# Designing a minibinder for a mycobacterial PhoU family protein

A single phenylalanine stands out at this site on the phosphate signaling complex PhoU family protein of Mycobacteroides abscessus, where much of the helical surface is alanine, glycine and aliphatic side chains. The binder has 72 residues and two helices. All structures and binding outcomes here come from computer prediction, and none has been measured.

Target: MLALQAPVASELRAVVATIHIVGNIDRMAGLAANVGRMALRESPRVTLPGDVRDLVVEMSLAAGHSAQNARCAIERGDPLFARQMEQEDGRMNILHRELFEVVMQPRWPHGCAAAADLVLIGRFYERFADHAVDIARQVYFQATGDHMAPLPQSH

Starting binder: MKKKLSKKELEKEFKKLIKKTRKLIKALSNTQFLHFFDGDDDDDPTPEEALEVLELMVRFAESIAKYYKKKR

Structure prediction before any mutation:
């Protein structure tokens, strides 16, 4: 009885994990598409001054890193790697906070449209990284049968 | 790998990402998803398709970074 229930439970975990992994990939692609459409605009509303440009570049690279880690989590299927990935997710949150502080300075010199675009870019990349971590949570769940407890967010 | 990227090159990578994502989502919509981690069913989303989409996201994010580096 218990042995038969264990194989059924594993099959259900695989189905649930698959639905969630593919859903997270779809949401990540949508967020990447939003950033891409802003970059591909014929007349971009913002010319990025050096410090803002560097932050956007670093956020793009951090997003790429988070997607690479999600890919590795699926490929390896290792619950310890998934836990490590969540512990290392603080870089994107730091960059997002830094971008927001620059945009929200009292004497922002580039106009409201540029500020709105950069707030959106920051939000899109932060959400992108969150979905990448959620893929790792699904790999953990599939492998272990337990939900991975969230770590405290860093500031 | 190139440090500079044209707008046309970025658009090509964008279109490829969206196309492969839509294929993956259609596989999810058509399927009984019992075997994703086994990779046996042609109609199911496969780990190879999911990994390909994630690799395209890595490349697209790096391409956006290169695109913005060339702006001054």
């Amino acid at each position: 009885m218990l042995a038969l229930q264990a194989p059924v439970a594993s099959e259900l975990r695989a189905v649930v994990a698959t639905i969630h992994i593919v859903g997270n990939i779809d949401r990540m692609a949508g967020l990447a598409a939003n950033v891409g459409r802003m970059a591909l605009r014929e007349s971009p509303r913002v010319t990025l001054p050096g410090d803002v440009r560097d932050l956007v570049v670093e956020m793009s690279l951090a997003a790429g890193h988070s997607a690479q880690n999600a890919r590795c989590a699926i490929e390896r299927g290792d619950p310890l790697f998934a836990r490590q990935m969540e512990q290392e997710d603080g870089r994107m949150n730091i960059l997002h906070r830094e971008l927001f502080e620059v945009v929200m300075q009292p004497r922002w010199p580039h106009g409201c449209a540029a500020a709105a675009d950069l707030v959106l870019i920051g939000r899109f990349y932060e959400r992108f990284a969150d979905h990448a971590v959620d893929i790792a949570r699904q790999v953990y769940f599939q492998a272990t049968g337990d939900h991975m407890a969230p770590l405290p967010q860093s500031h | 790998m190139k440090k500079k990227l044209s707008k046309k090159e970025l658009e090509k990578e964008f279109k490829k990402l969206i196309k492969k994502t839509r294929k993956l989502i259609k596989a999810l919509s058509n399927t009984q998803f019992l075997h994703f981690f086994d990779g046996d069913d042609d109609d199911d989303p496969t780990p190879e398709e999911a990994l390909e989409v994630l690799e395209l996201m890595v490349r697209f994010a790096e391409s956006i970074a290169k695109y913005y580096k060339k702006k001054r």

That phenylalanine is the target's F128, and the binder's second helix meets it through M57. The first helix runs from the target's L40 past A33 and A29 to V22 and I19. Each trial alters the template, meaning the best design so far, and is compared with it.

1. What does K7Y/F33L do? It ranks far worse and is dropped. In the template's first helix, K7 lies against the target's L40 and hydrogen-bonds to the backbone of L40 and R41, while F33 touches the target's I19. Tyrosine lacks lysine's flexible, charged tip, and leucine is smaller than phenylalanine. The variant has no reliable modelled position on the target, so neither change can be singled out.

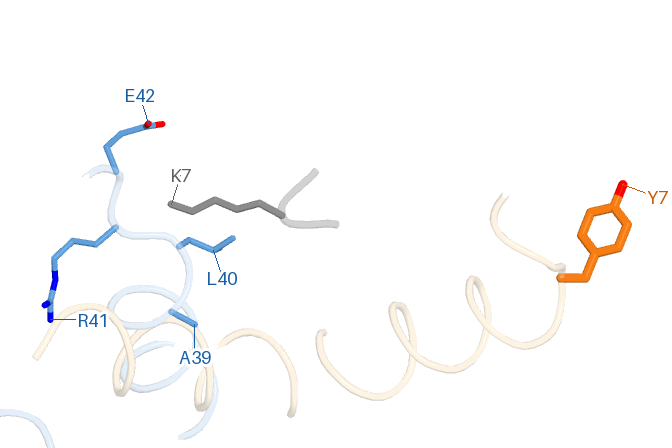
K7Y, laid onto the template's pose near the target's L40 and R41, with the old side chain gray, the new one orange and target residues blue. These views use one predicted model apiece and draw its polar contacts as dashes; the text goes by what most predictions agree on, which may be fewer bonds.

2. How does K7S/F14M/F37V fare? It is predicted to weaken binding greatly. Serine is probably too short to make the backbone bonds of K7. The other changes remove first-helix rings: F14 from the target's A33 and L40, and F37 from its A14, A17 and Q142. Lost hydrophobic cover could also matter, but no dependable complex emerges to show it.

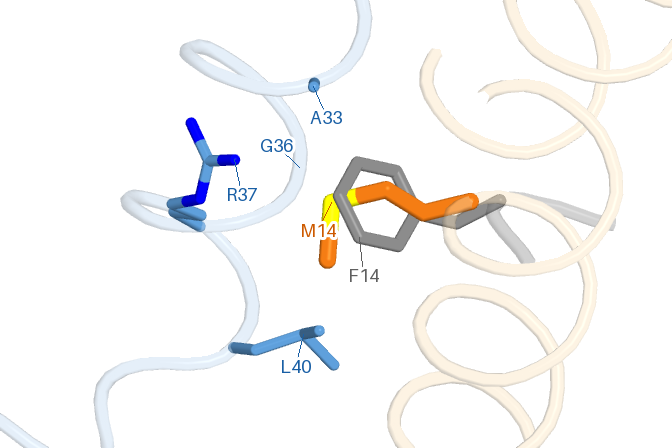
F14M beside the target's A33, G36, R37 and L40.

3. What comes of K7N/V58I/A65G? This variant also ranks far worse, with its placement uncertain. On the binder's second helix, V58 rests on the target's A67 and Q68, and A65 on its L61. Isoleucine adds bulk, while glycine removes a methyl group and tends to loosen a helix. Every trial so far has replaced K7, which suggests that the lysine matters, though it has never changed alone.

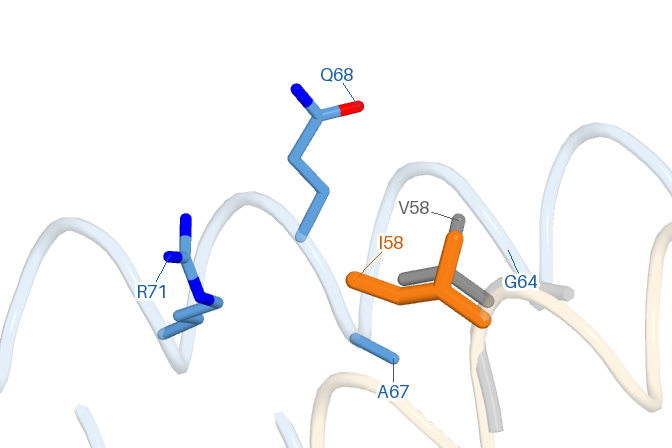
V58I with the target's G64, A67, Q68 and R71.

4. What happens with L24F/F33W/F60Y? The design ranks worse. The binder's F24 meets the target's V22 and I25 as leucine did, and Y60 covers the target's A32 and G36 as phenylalanine did. W33 only grazes the target's I19, while the binder's F37 picks up the target's T18. The larger side chains find no new partners, but the contacts do not clearly explain the decline.

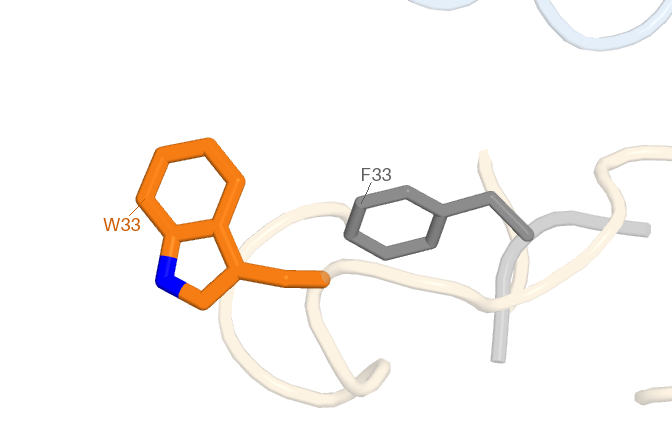
F33W, with the old binder laid onto the new pose and no target residue close enough to draw.

5. Where does M57Y/F60T leave the design? It ranks far worse, and the model cannot place it with confidence. In the middle of the template's second helix, M57 fits among the target's I25, M28, A29 and F128, and F60 lies over the target's A32 and G36. A rigid tyrosine may not fit where methionine bends, and threonine may leave the flat neighbouring patch uncovered.

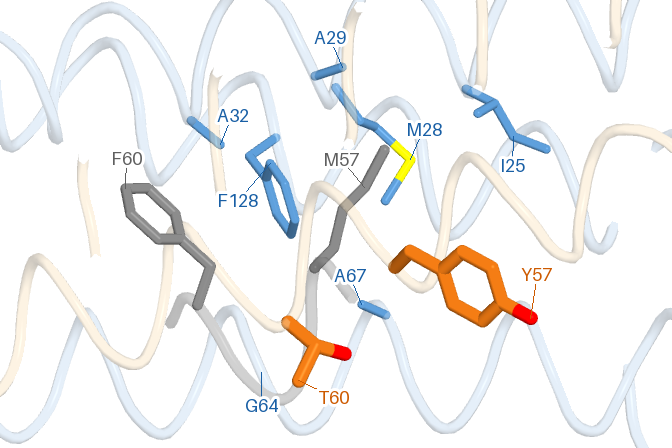
M57Y/F60T, laid onto the template's pose among the target's I25, M28, A29, A32 and F128.

6. What is the effect of L34F/A65V? Binding is predicted to weaken sharply, and no trustworthy pose is found. The binder's L34 only brushes the target's V15, whereas its A65 sits against the target's L61. Branched valine suits helices less well than alanine and could crowd that spot, although the new ring at position 34 could also be responsible.

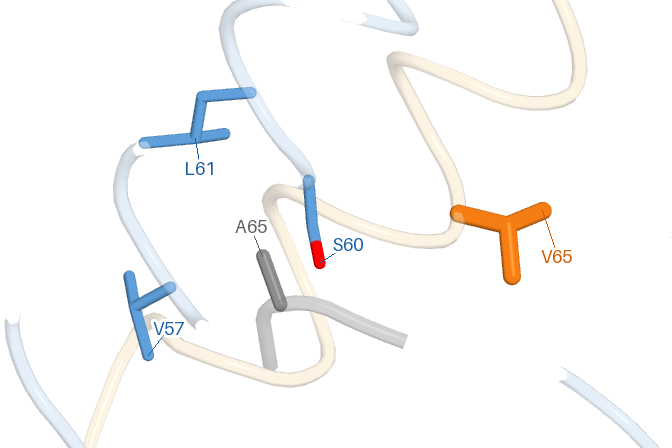
A65V, laid onto the template's pose by the target's V57, S60 and L61.

7. How does A50I/A61M compare? It ranks better and becomes the template. Both second-helix alanines made only faint contact. Now I50 reaches the target's I21, V22 and I25, while M61 extends among the target's A32, V35, A63, G64, Y125 and F128 and makes a backbone hydrogen bond with its S60. Elsewhere, the binder's E55 gains a salt bridge to the target's R71, and its K7 loses the bond to R41. Filling vacant hydrophobic space is the likely benefit, though the share of each change is unknown.

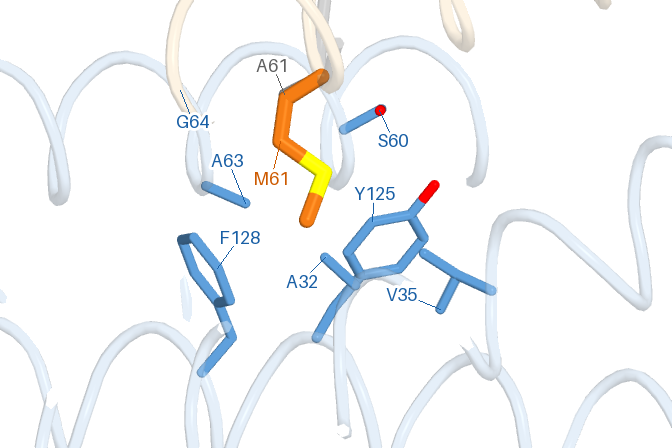
A61M among the target's A32, V35, S60, A63, G64, Y125 and F128.

8. What follows from F33A/L51F? The ranking is about level, so the template stays. Alanine at binder position 33 gives up the ring's contacts with the target's V15 and I19. On the second helix, F51 meets the target's R71, I74 and E75, just as leucine did. Unless the effects cancel, this template needs little from F33 and gains nothing from a ring at 51.

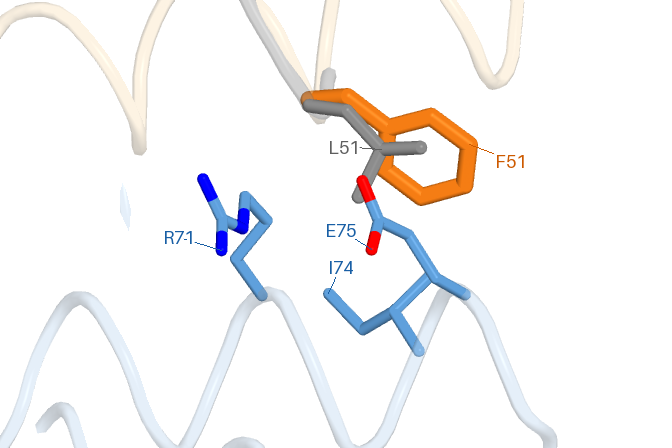
L51F against the target's R71, I74 and E75.

9. What does F14V/F37Y bring? It is predicted to weaken binding. V14 keeps the contact with the target's A33 and adds its G36, but Y37 loses the touch that F37 has on the target's P7 in this template. The first helix gains contacts around the target's A29 and A33, while the binder's F60 and M61 lose the target's G36 and V35, respectively. The smaller residue at 14 may let the helices settle differently, at a cost to the second.

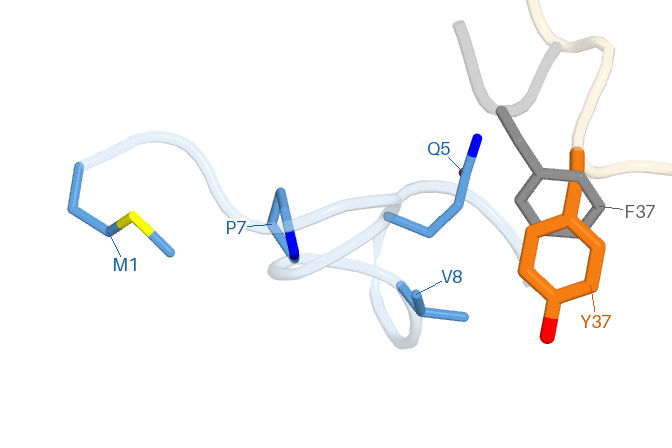
F37Y near the target's M1, Q5, P7 and V8.

10. How does L24V/E62D/I64L turn out? It ranks about the same and is not kept. The binder's V24 retains only a faint touch on the target's V22, where leucine met both V22 and I25. D62, like the glutamate before it, hardly reaches the target's L61, and L64 takes over isoleucine's contact with the target's V35. Each change preserves chemical character, which may explain the tolerance.

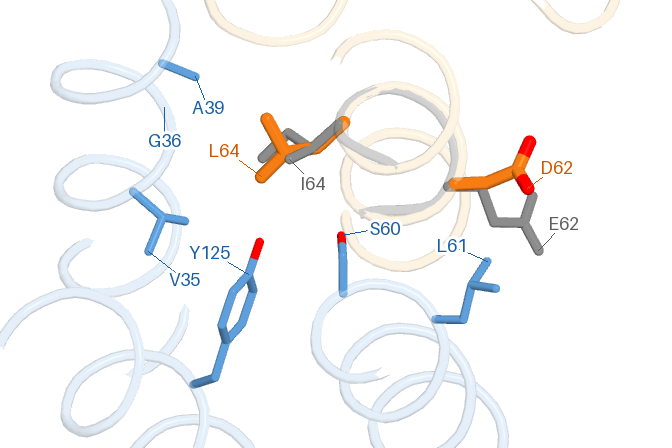
I64L/E62D with the target's V35, G36, A39, S60, L61 and Y125.

11. What becomes of the design with E11G/L24S/A65E? It ranks far worse and has no reliable pose. The binder's E11 only skims the target's L40, but glycine there could destabilize the first helix. S24 brings a polar group to the target's V22 and I25, and E65 brings a charge to its L61. Glycine, valine and glutamate at binder position 65 have all appeared in large setbacks, hinting that alanine suits it, though other changes always came along.

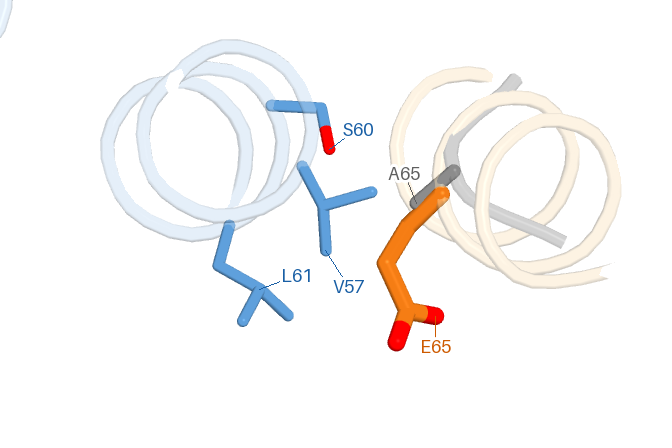
A65E, laid onto the template's pose beside the target's V57, S60 and L61.

12. What is the result of V58L/F60V/K71D? Predicted binding weakens. L58 keeps the target's Q68 but trades its A67 for G64. V60 no longer holds the target's A32 and G36, and D71, in the binder's tail, loses lysine's contact with the target's T47 and the backbone bond with its R53. Valine, like threonine earlier, may be too short at position 60. Tyrosine also appeared there in a poorer design, so size may not be the whole story.

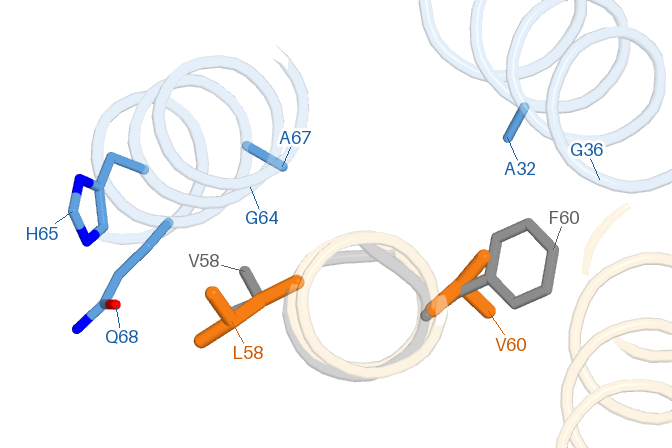
V58L/F60V facing the target's A32, G36, G64, A67 and Q68.

13. Does L51K/R72K make a difference? The ranking hardly moves, and the template stands. K51 lies along the target's R71, I74 and E75, as leucine and phenylalanine did, probably using the hydrocarbon part of its side chain. At the binder's tip, K72 has less contact with the target's R53 than arginine had. Position 51 seems to accept quite different chemistry on this partly charged patch.

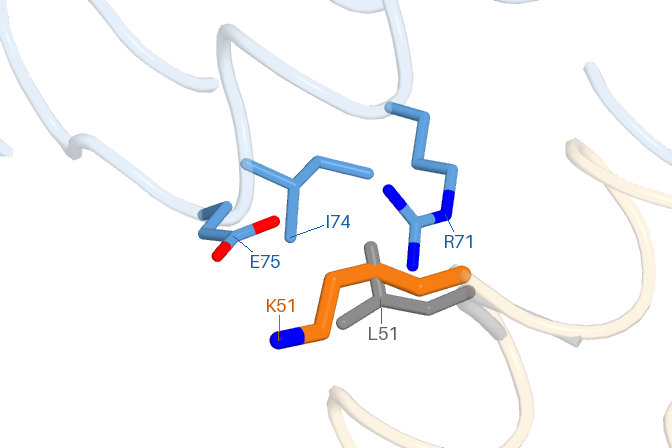
L51K alongside the target's R71, I74 and E75.

14. What about F33M/R72I? Predicted binding is essentially unchanged, and neither change is kept. M33 makes no lasting contact with the target's V15 or I19, and I72 lets go of its R53. The binder's K71 also loses its backbone bond to that arginine. Together with the F33A trial, this suggests that these outlying contacts add little.

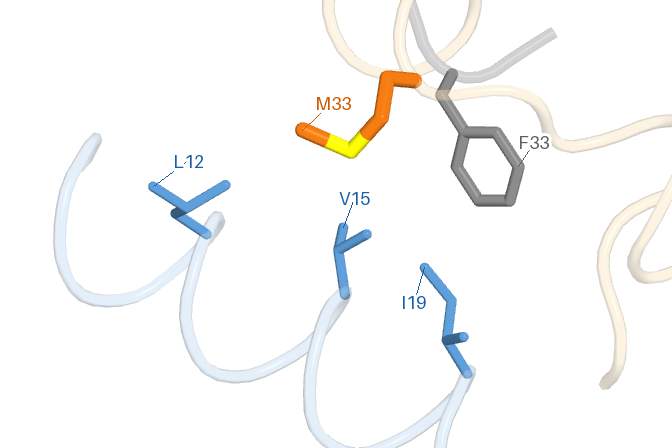
F33M near the target's L12, V15 and I19.

15. What does I25V/L28M/R72Q do? It is predicted to strengthen binding, and all three changes pass into the template. On the first helix, the binder's V25 keeps the target's D26 but releases its V22. The binder's M28 holds the target's I19 and V22 and reaches on to T18. The target's I19 also gains the binder's Q32 as a partner while losing F33. Q72 only grazes the target's T47 and R53. Since other replacements at 72 came with no gain, a better fit of the first helix is the likelier cause, though no change is isolated.

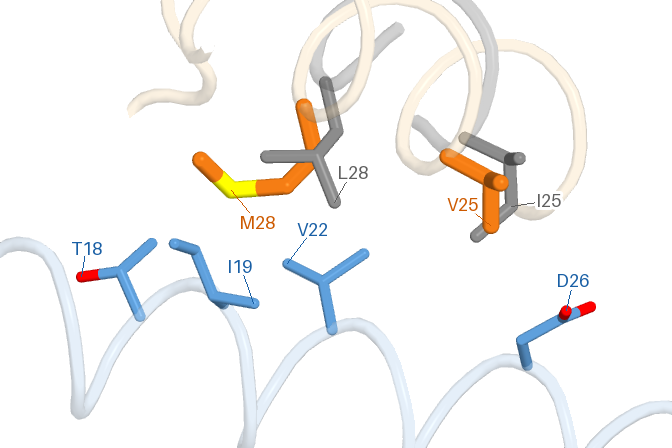
L28M/I25V against the target's T18, I19, V22 and D26.

16. How does L10I/K71P fare? It ranks about the same, so the template is retained. I10 rests on the target's L40 as leucine did, although the binder's E11 slips off that residue. P71 gives up the lysine's faint contacts with the target's E42, V46 and R53. Proline is probably tolerated because this position lies beyond the helix.

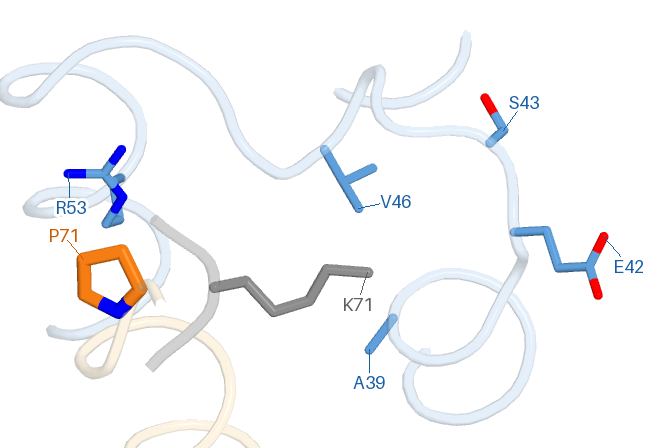
K71P near the target's A39, E42, S43, V46 and R53.

The best design overall comes from trial 15 and carries I25V/L28M/A50I/A61M/R72Q. It ranks far better than the start, and its interface is predicted with confidence.

Final binder: MKKKLSKKELEKEFKKLIKKTRKLVKAMSNTQFLHFFDGDDDDDPTPEEILEVLELMVRFMESIAKYYKKKQ

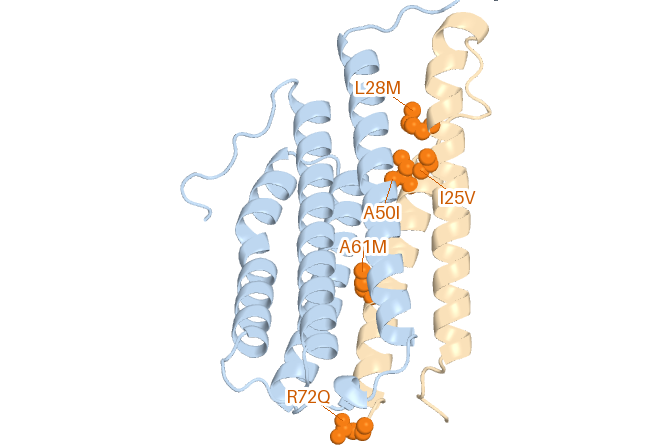
The whole final complex, with the target pale blue, the binder pale orange and the side chains that differ from the start as orange spheres.

What does this target want from a binder? The predictions favor a continuous hydrophobic face. At its centre, flexible methionines at binder positions 57 and 61 reach the target's F128, and phenylalanine at 60 covers the target's A32 and G36. Isoleucine at 50 and methionine at 28, with valine beside it at 25, suit the patch formed by the target's T18, I19, V22 and I25. Toward the other end, the favored designs keep lysine at 7 for the backbone of the target's L40, phenylalanine at 14 over its A33, and alanine at 65 against its L61.

Binder positions 24 and 64 appear to accept similar aliphatic residues, while 33, 51 and the tail allow more variety in the later templates. The predictions argue against replacing K7 or A65, shrinking F14 or F60, putting a ring at 57 or making 24 polar. Each of these cautions rests on changes made in combination.